Interviewer: How does a small protein grip a site that mixes greasy side chains, charged groups and backbone that needs hydrogen-bond partners? That is the problem posed by our target, a protein kinase domain-containing protein from Staphylococcus pseudintermedius.

The target sequence is: MNINKSCEIVHRILEGVQYLHKNHIIHNDLNPSNIIYSKDNKIKIIDLGIATYINSNETRLGAEQFSSPEQLLKKESTIKTDIWGVGCILYYLIEGHRPFKGNKEQLEIKPVIKTKVPIQLKHLIISMLERDSVKRPSIKESIEILEKIKLIL

The starting design, a 91-residue minibinder, is: SDAPLVAAAVALASSGRYRVAIYLDNGTAVIVISVRRDNGTAEVRASRNDDGEVELEIVLEDDDGEDDEEDRREQRRQLEEAARELRELLR

Backbone model:
Amino acid sequence: MNINKSCEIVHRILEGVQYLHKNHIIHNDLNPSNIIYSKDNKIKIIDLGIATYINSNETRLGAEQFSSPEQLLKKESTIKTDIWGVGCILYYLIEGHRPFKGNKEQLEIKPVIKTKVPIQLKHLIISMLERDSVKRPSIKESIEILEKIKLIL
Amino acid sequence: SDAPLVAAAVALASSGRYRVAIYLDNGTAVIVISVRRDNGTAEVRASRNDDGEVELEIVLEDDDGEDDEEDRREQRRQLEEAARELRELLR
């Protein structure tokens, strides 16, 4: 159940993030505490307080443990900044703890996935947590990968 | 286009006076502006209808109906202020 449910939850989150991006907004603070999942399978993304516009040349720092490398380094946020946040959430749902403990570990370590999961899911999480934002998958690519994973569970 | 509504929501969120959320309901985006975190619901819900107009709904519900009258009145005043601010940003 946890793997299939985790993939479903993240698929719904990606749809909400895609909506924000279509409306030119980067959330900047995606983490488990900003996601409300209801029993009717609806996802509410909360706390737009540090959102920025795409191409605004702005950087906002969310919760440090979930912030992307570009946020920690005060570089411009992009739509890939939110992919990092989703990667942290997916890791959290699979492993039961956040991928980074603090002290800017995002800049130096890669988290380890100990739960037995399909290799495609492991690769997706790792790719979402690439330090170079350009290397992270798009929302569309992420959804497509999740759909394929759900077919083999 | 929902871009003006989302921009107004971000502006309200950036003010620090409100918590602002978004969710999709059957493909329709709903913006939620909240004024409390206790049990119960105190929020303005905003969405765009089929005619392209933004509809606002004030929702003030106690989980068990035990809030005192002064708190309820203050929450309603805050919600009405939030609704007014949102309409102004959309003008």

Designer: Every structure and every change in binding here comes from computer prediction, with nothing measured in the lab. The binder's first helix lies against the target's Tyr19, Asn23, Ile25, Leu48 and Ala51. Its first strand hydrogen-bonds to the target's backbone at Ile45, Asp47 and Leu48. Each variant is compared with the template, meaning the best design so far.

Interviewer: If you tried I22P in the binder, what would you anticipate for binding?

Designer: A large predicted decline. The binder's Ile22, in the first strand, rests against the target's Tyr19 and Leu20 and pairs backbone to backbone with Ile45. With proline, no reliable bound arrangement emerges. Proline lacks an amide hydrogen and fits strands poorly, so it probably disrupts both pairing and packing.

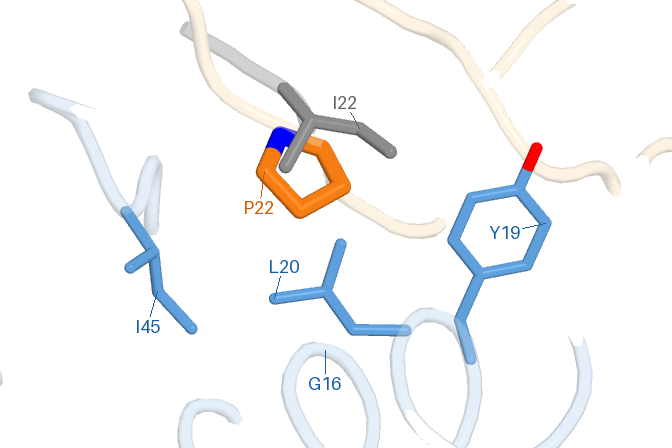
The I22P swap near target Gly16, Tyr19, Leu20 and Ile45, with the old side chain gray, the new one orange and target residues blue. Throughout, dashed lines are the polar contacts of just the one model drawn; the text follows the consensus of the predictions, so the two can differ.

Interviewer: With L24M, is binding tightened or loosened?

Designer: Tightened, by the look of the prediction. Further along that strand, Leu24 touches the target's Glu15 and Tyr19. Met24 lies against Gly16 and Tyr19 and adds a backbone hydrogen bond to target Ile43. The binder's Ile22 also reaches target Leu48, and its Asp25 settles against target Lys42. A flexible, unbranched side chain may let the strand sit closer. This variant becomes the template.

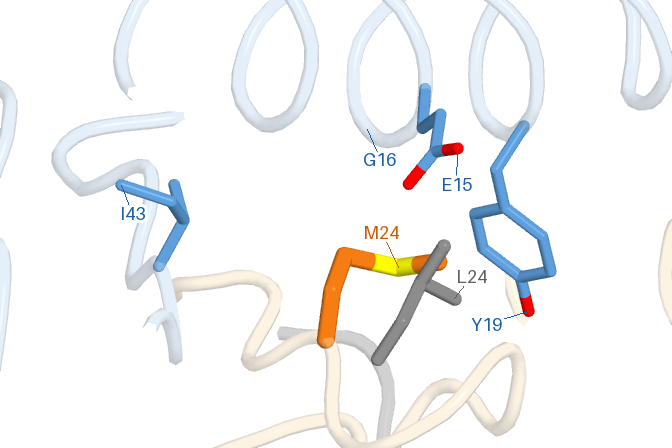
The L24M swap with target Glu15, Gly16, Tyr19 and Ile43.

Interviewer: Is binding worse or better with A3V and A29P together?

Designer: Worse, as modelled. Ala3, in the first helix, makes a backbone hydrogen bond to target Asn23, whereas Val3 has no lasting contact. The binder's Asp2 also lets go of target Tyr19, and its Ala7 leaves target Tyr53. In the second strand, Pro29 touches target Tyr19 just as alanine does. The helix may shift, but this variant cannot separate the two swaps.

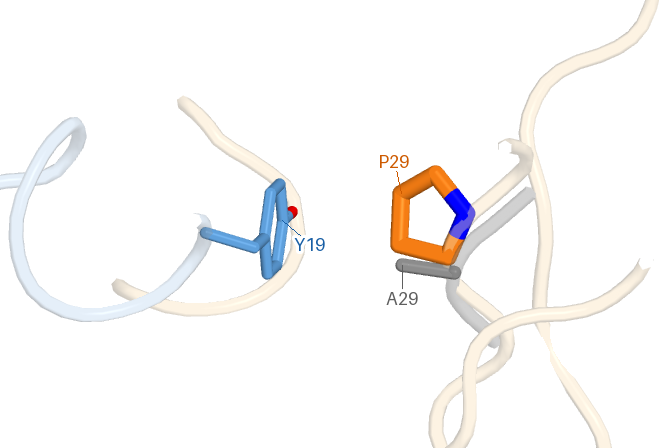
The A29P swap beside target Tyr19.

Interviewer: Should A13W go into an affinity-maturation round?

Designer: No; it is predicted to undermine binding badly. Ala13, in the first helix, sits against target Leu48. Tryptophan spreads across Asp47, Leu48 and Gly49, and small gains appear at target Asn23 and Glu15. However, the binder's Val10 loses target Ile25 and Ala51, and its Ala7 loses target Tyr53. The big ring seems to prop the helix away from the surface.

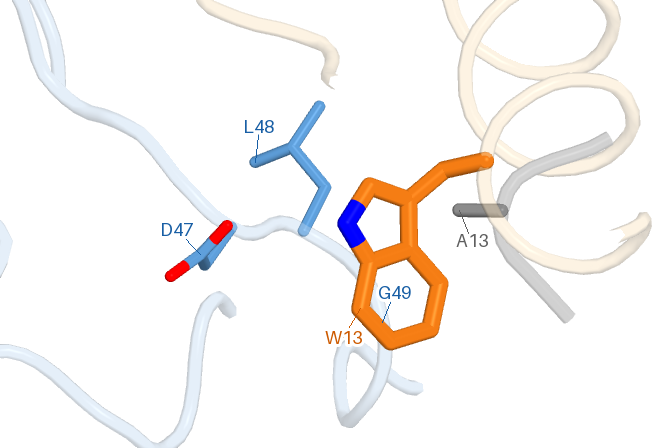
The A13W swap with target Asp47, Leu48 and Gly49.

Interviewer: Would you classify D25F with A29Q as enhancing, neutral or detrimental?

Designer: Strongly detrimental to computed affinity. The binder's Asp25, in the first strand, forms a salt bridge with target Lys42. Phenylalanine still touches that lysine but cannot pair with its charge, while Gln29 keeps the contact with target Tyr19. The lost bridge is a plausible cause, though glutamine may share the blame.

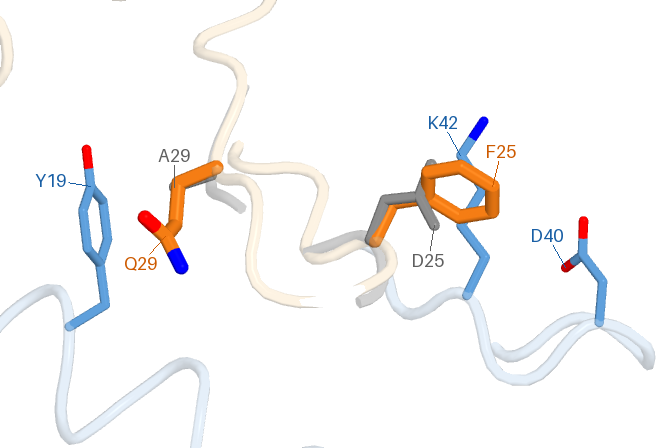
The D25F and A29Q swaps with target Tyr19, Asp40 and Lys42.

Interviewer: What would you anticipate from I22V plus A29M?

Designer: A steep decline in predicted binding. In the template, Ile22 nestles among the target's Tyr19, Leu20 and Leu48, and Ala29 also meets target Tyr19. The variant has no dependable docking position, so there are no new contacts to inspect. Valine might underfill the hydrophobic patch, or methionine might crowd the tyrosine.

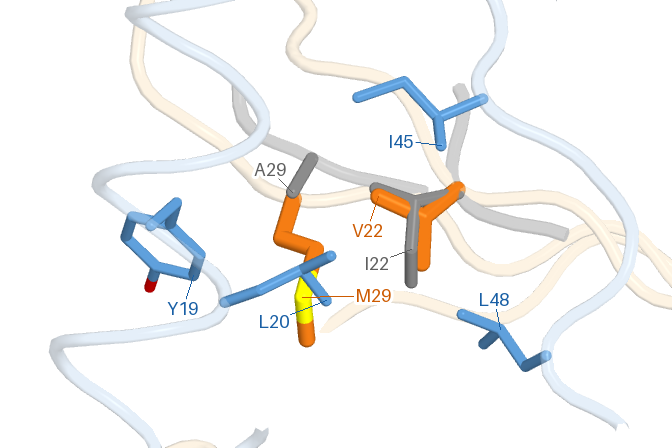
The I22V and A29M swaps with target Tyr19, Leu20, Ile45 and Leu48.

Interviewer: Does I22P tighten or loosen binding on the template carrying Met24?

Designer: It loosens it greatly, according to the prediction. Ile22 gives up its place against target Tyr19, Leu20 and Leu48 and its pairing with Ile45, and again no convincing complex forms. The extra backbone bond from the binder's Met24 apparently cannot make up for proline in mid-strand.

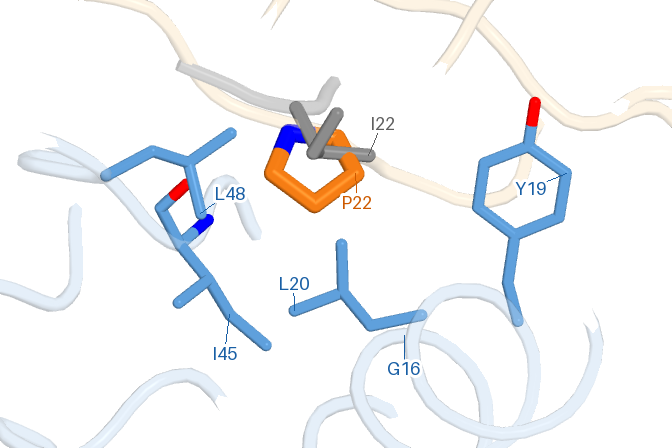
The I22P swap with target Gly16, Tyr19, Leu20, Ile45 and Leu48.

Interviewer: Is binding worse or better with E43Y?

Designer: Far worse, as computed. The binder's Glu43, in the third strand, only grazes target Lys44, and tyrosine finds no steady partner. Meanwhile, the binder's Ala21 loses that lysine, and its Met24 loses the backbone bond to target Ile43. A negative charge near the lysine may matter more than so light a contact suggests.

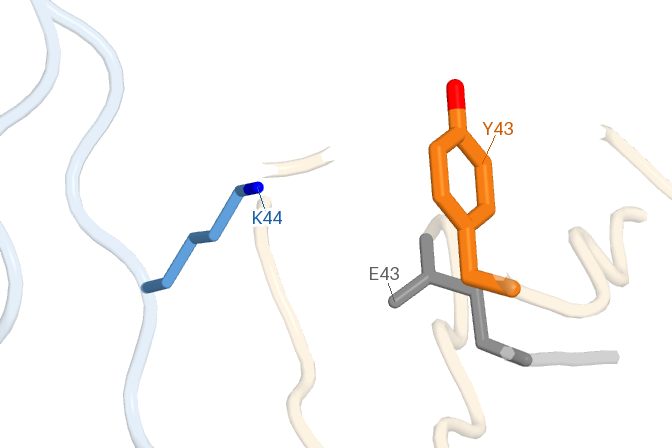
The E43Y swap near target Lys44.

Interviewer: Should A3K and V10A go forward for maturation?

Designer: No; together they are expected to weaken binding severely. Lys3 keeps alanine's backbone bond to target Asn23 and adds contact with His24. Further along the helix, Val10 covers target Ile25 and Ala51, which Ala10 no longer does. The binder's Val20 also loses its grip on target Leu48, and its Ala21 leaves target Lys44. I suspect the missing valine bulk, but neither swap is isolated.

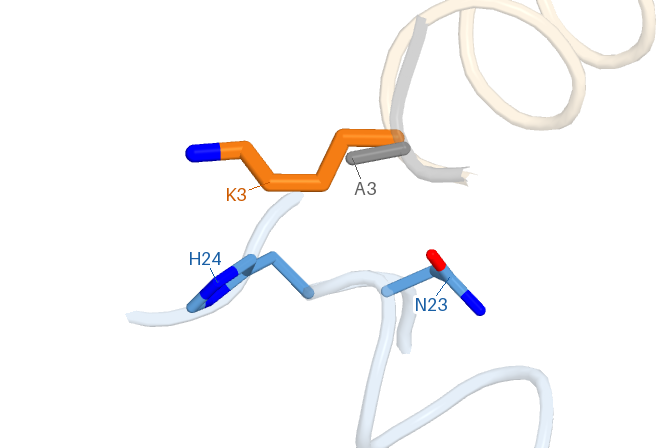
The A3K swap with target Asn23 and His24.

Interviewer: Is A29P alone enhancing, neutral or detrimental?

Designer: Detrimental to modelled affinity. Proline retains alanine's contact with target Tyr19, but the binder's Met24 slips off that ring, while its Asp2 gains a backbone bond to target Asn23. That exchange does not clearly explain the decline. It does suggest that Val3 need not be responsible for the earlier paired result.

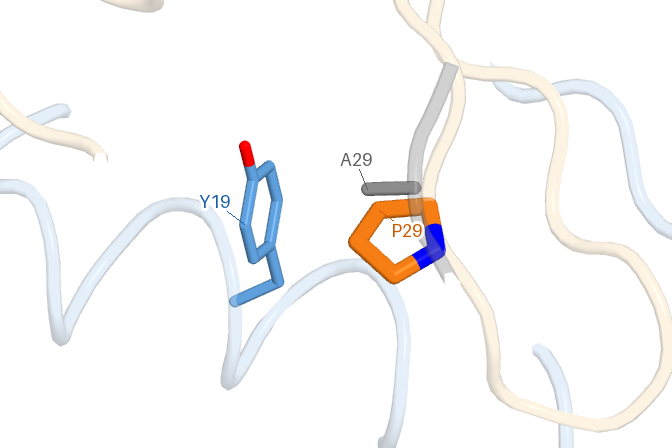
The A29P swap next to target Tyr19.

Interviewer: What outcome would you anticipate for A21E with M24I?

Designer: A large decline in computed binding. In the first strand, Ala21 touches target Lys44 and Ile46, but Glu21 keeps only Ile46, with no salt bridge to the lysine. Ile24 still meets target Gly16 and Tyr19, yet lacks methionine's backbone bond to Ile43. The binder's Val20 also separates from target Leu48. Added bulk at 21, branching at 24, or both may spoil the strand's close approach.

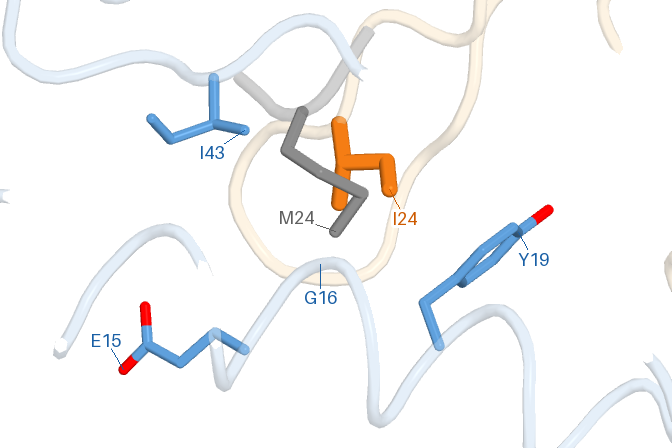
The M24I swap with target Glu15, Gly16, Tyr19 and Ile43.

Interviewer: With V20A and I22W, is binding tightened or loosened?

Designer: Much loosened, the prediction suggests. Ala20 preserves valine's backbone bonds to target Asp47 and Leu48 and its packing on Leu48. Trp22 keeps isoleucine's contacts, hydrogen-bonds to the backbone of target Gly16, and packs against Gly16, His27 and Ile45. But the binder's Met24 loses target Gly16 and its bond to Ile43. The ring may displace its neighbour, though Ala20 could contribute too. More contacts at one residue need not make a better interface.

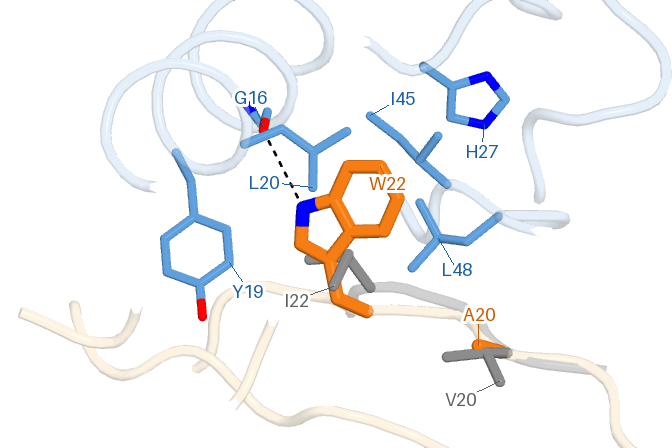
The I22W and V20A swaps with target Gly16, Tyr19, Leu20, His27, Ile45 and Leu48.

Interviewer: Is binding worse or better with I22P plus D38S?

Designer: Predicted to be far worse. The binder's Asp38 is in a loop with no persistent target contact, while Ile22 supplies hydrophobic packing and the pairing with target Ile45. No trustworthy bound structure appears. Proline alone does the same, so serine shows no sign of rescuing it.

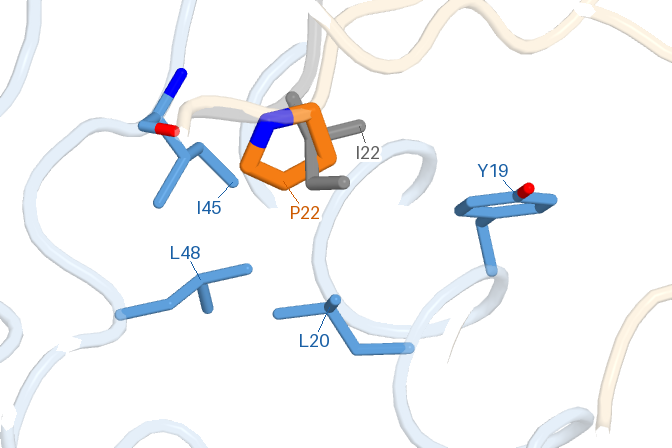
The I22P swap with target Tyr19, Leu20, Ile45 and Leu48.

Interviewer: Should S14K with A29P go into the maturation round?

Designer: Yes; the pair is predicted to boost binding. Ser14, in the first helix, has no steady partner, but the longer lysine hydrogen-bonds to the backbone of target Ala51, despite lying near the like charge of target Arg60. Pro29 still touches target Tyr19, and the binder's Met24 again loses it. Since A29P alone is unfavorable on the same template, the gain points to Lys14, probably through its new bond. Both swaps enter the template.

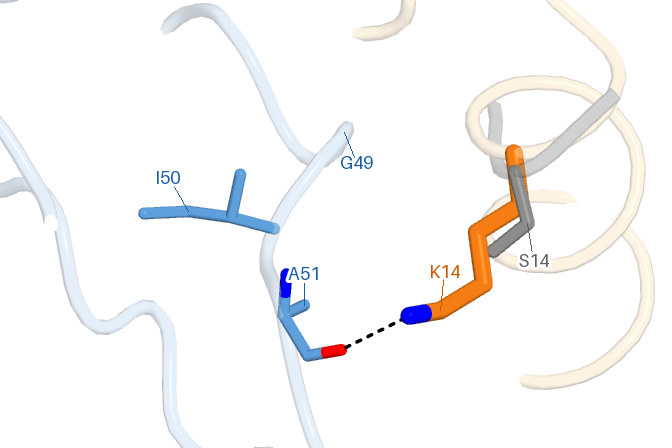
The S14K swap with target Gly49, Ile50 and Ala51.

Interviewer: How would you classify V6Q with A21S?

Designer: Highly detrimental to predicted affinity. The binder's Val6 fits among target Tyr19, Asn23 and Ile25, and its Ala21 lies against target Lys44 and Ile46. The variant yields no well-defined complex. Both swaps put polar groups into packed positions, where shedding water may be costly, but their effects cannot be told apart.

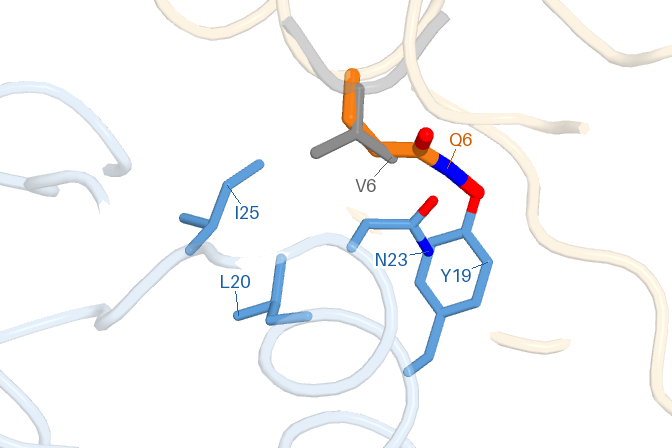
The V6Q swap with target Tyr19, Leu20, Asn23 and Ile25.

Interviewer: If you tried A21G with Y23L, what would you anticipate?

Designer: A predicted improvement. Gly21 gives up alanine's packing on target Lys44 and Ile46, only brushing Ile45, Ile46 and Leu48. Leu23 lies along target Lys42 and Lys44, as tyrosine does. The binder's Arg19 now reaches target Ile46, and its Ile22 gains target Gly16 and Ile45 while losing Leu48. The binder's Ala7 leaves target Tyr53. Smaller side chains may let the strand settle closer, though neither swap can take sole credit. Both are kept.

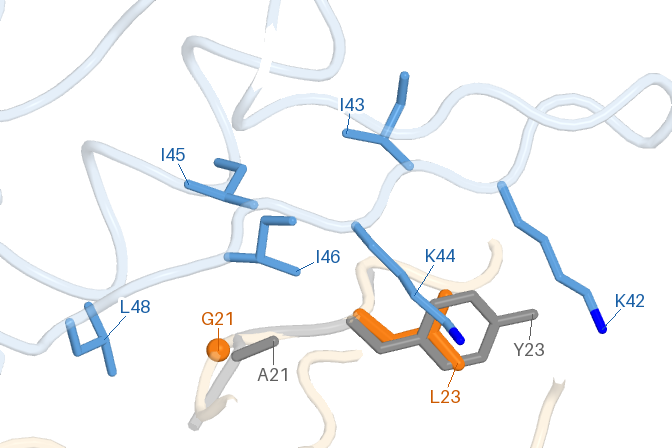
The Y23L and A21G swaps with target Lys42, Ile43, Lys44, Ile45, Ile46 and Leu48.

Interviewer: Which design comes out best overall?

Designer: That last variant, carrying S14K, A21G, Y23L, L24M and A29P. Its predicted binding is far better than the starting design's, and its interface is modelled with confidence.

Its sequence is: SDAPLVAAAVALAKSGRYRVGILMDNGTPVIVISVRRDNGTAEVRASRNDDGEVELEIVLEDDDGEDDEEDRREQRRQLEEAARELRELLR

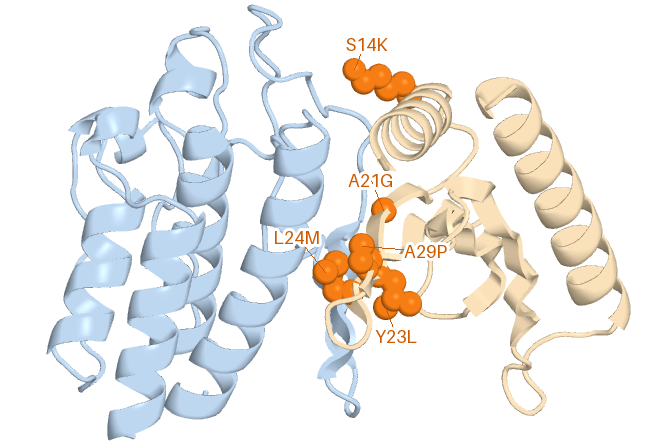
The whole final complex, with the target pale blue, the binder pale orange and side chains that differ from the start as orange spheres.

Interviewer: So what does this target want from a binder?

Designer: The predictions favor a closely fitted strand, with binder residues 20, 22 and 24 pairing with the target's backbone at Asp47 and Leu48, Ile45, and Ile43, respectively. They prefer isoleucine at 22, flexible methionine at 24, and glycine at 21 together with leucine at 23. The binder's acidic Asp25 and Glu43 form salt bridges with target Lys42 and Lys44 in the final model.

On the binder's helix, they favor keeping Val6 and Val10 over target Ile25, small Ala13 against target Leu48, and Lys14 reaching the backbone of target Ala51. Target Tyr19 is a hub, met by the binder's Asp2, Val6, Ile22 and Pro29, although that proline is unfavorable by itself.

They argue against proline at binder position 22, tryptophan at 13 and tyrosine at 43. Less certainly, because these come only in pairs, they also disfavor resizing Ile22, shrinking Val10, removing Asp25's charge, and putting polar side chains at 6 or 21.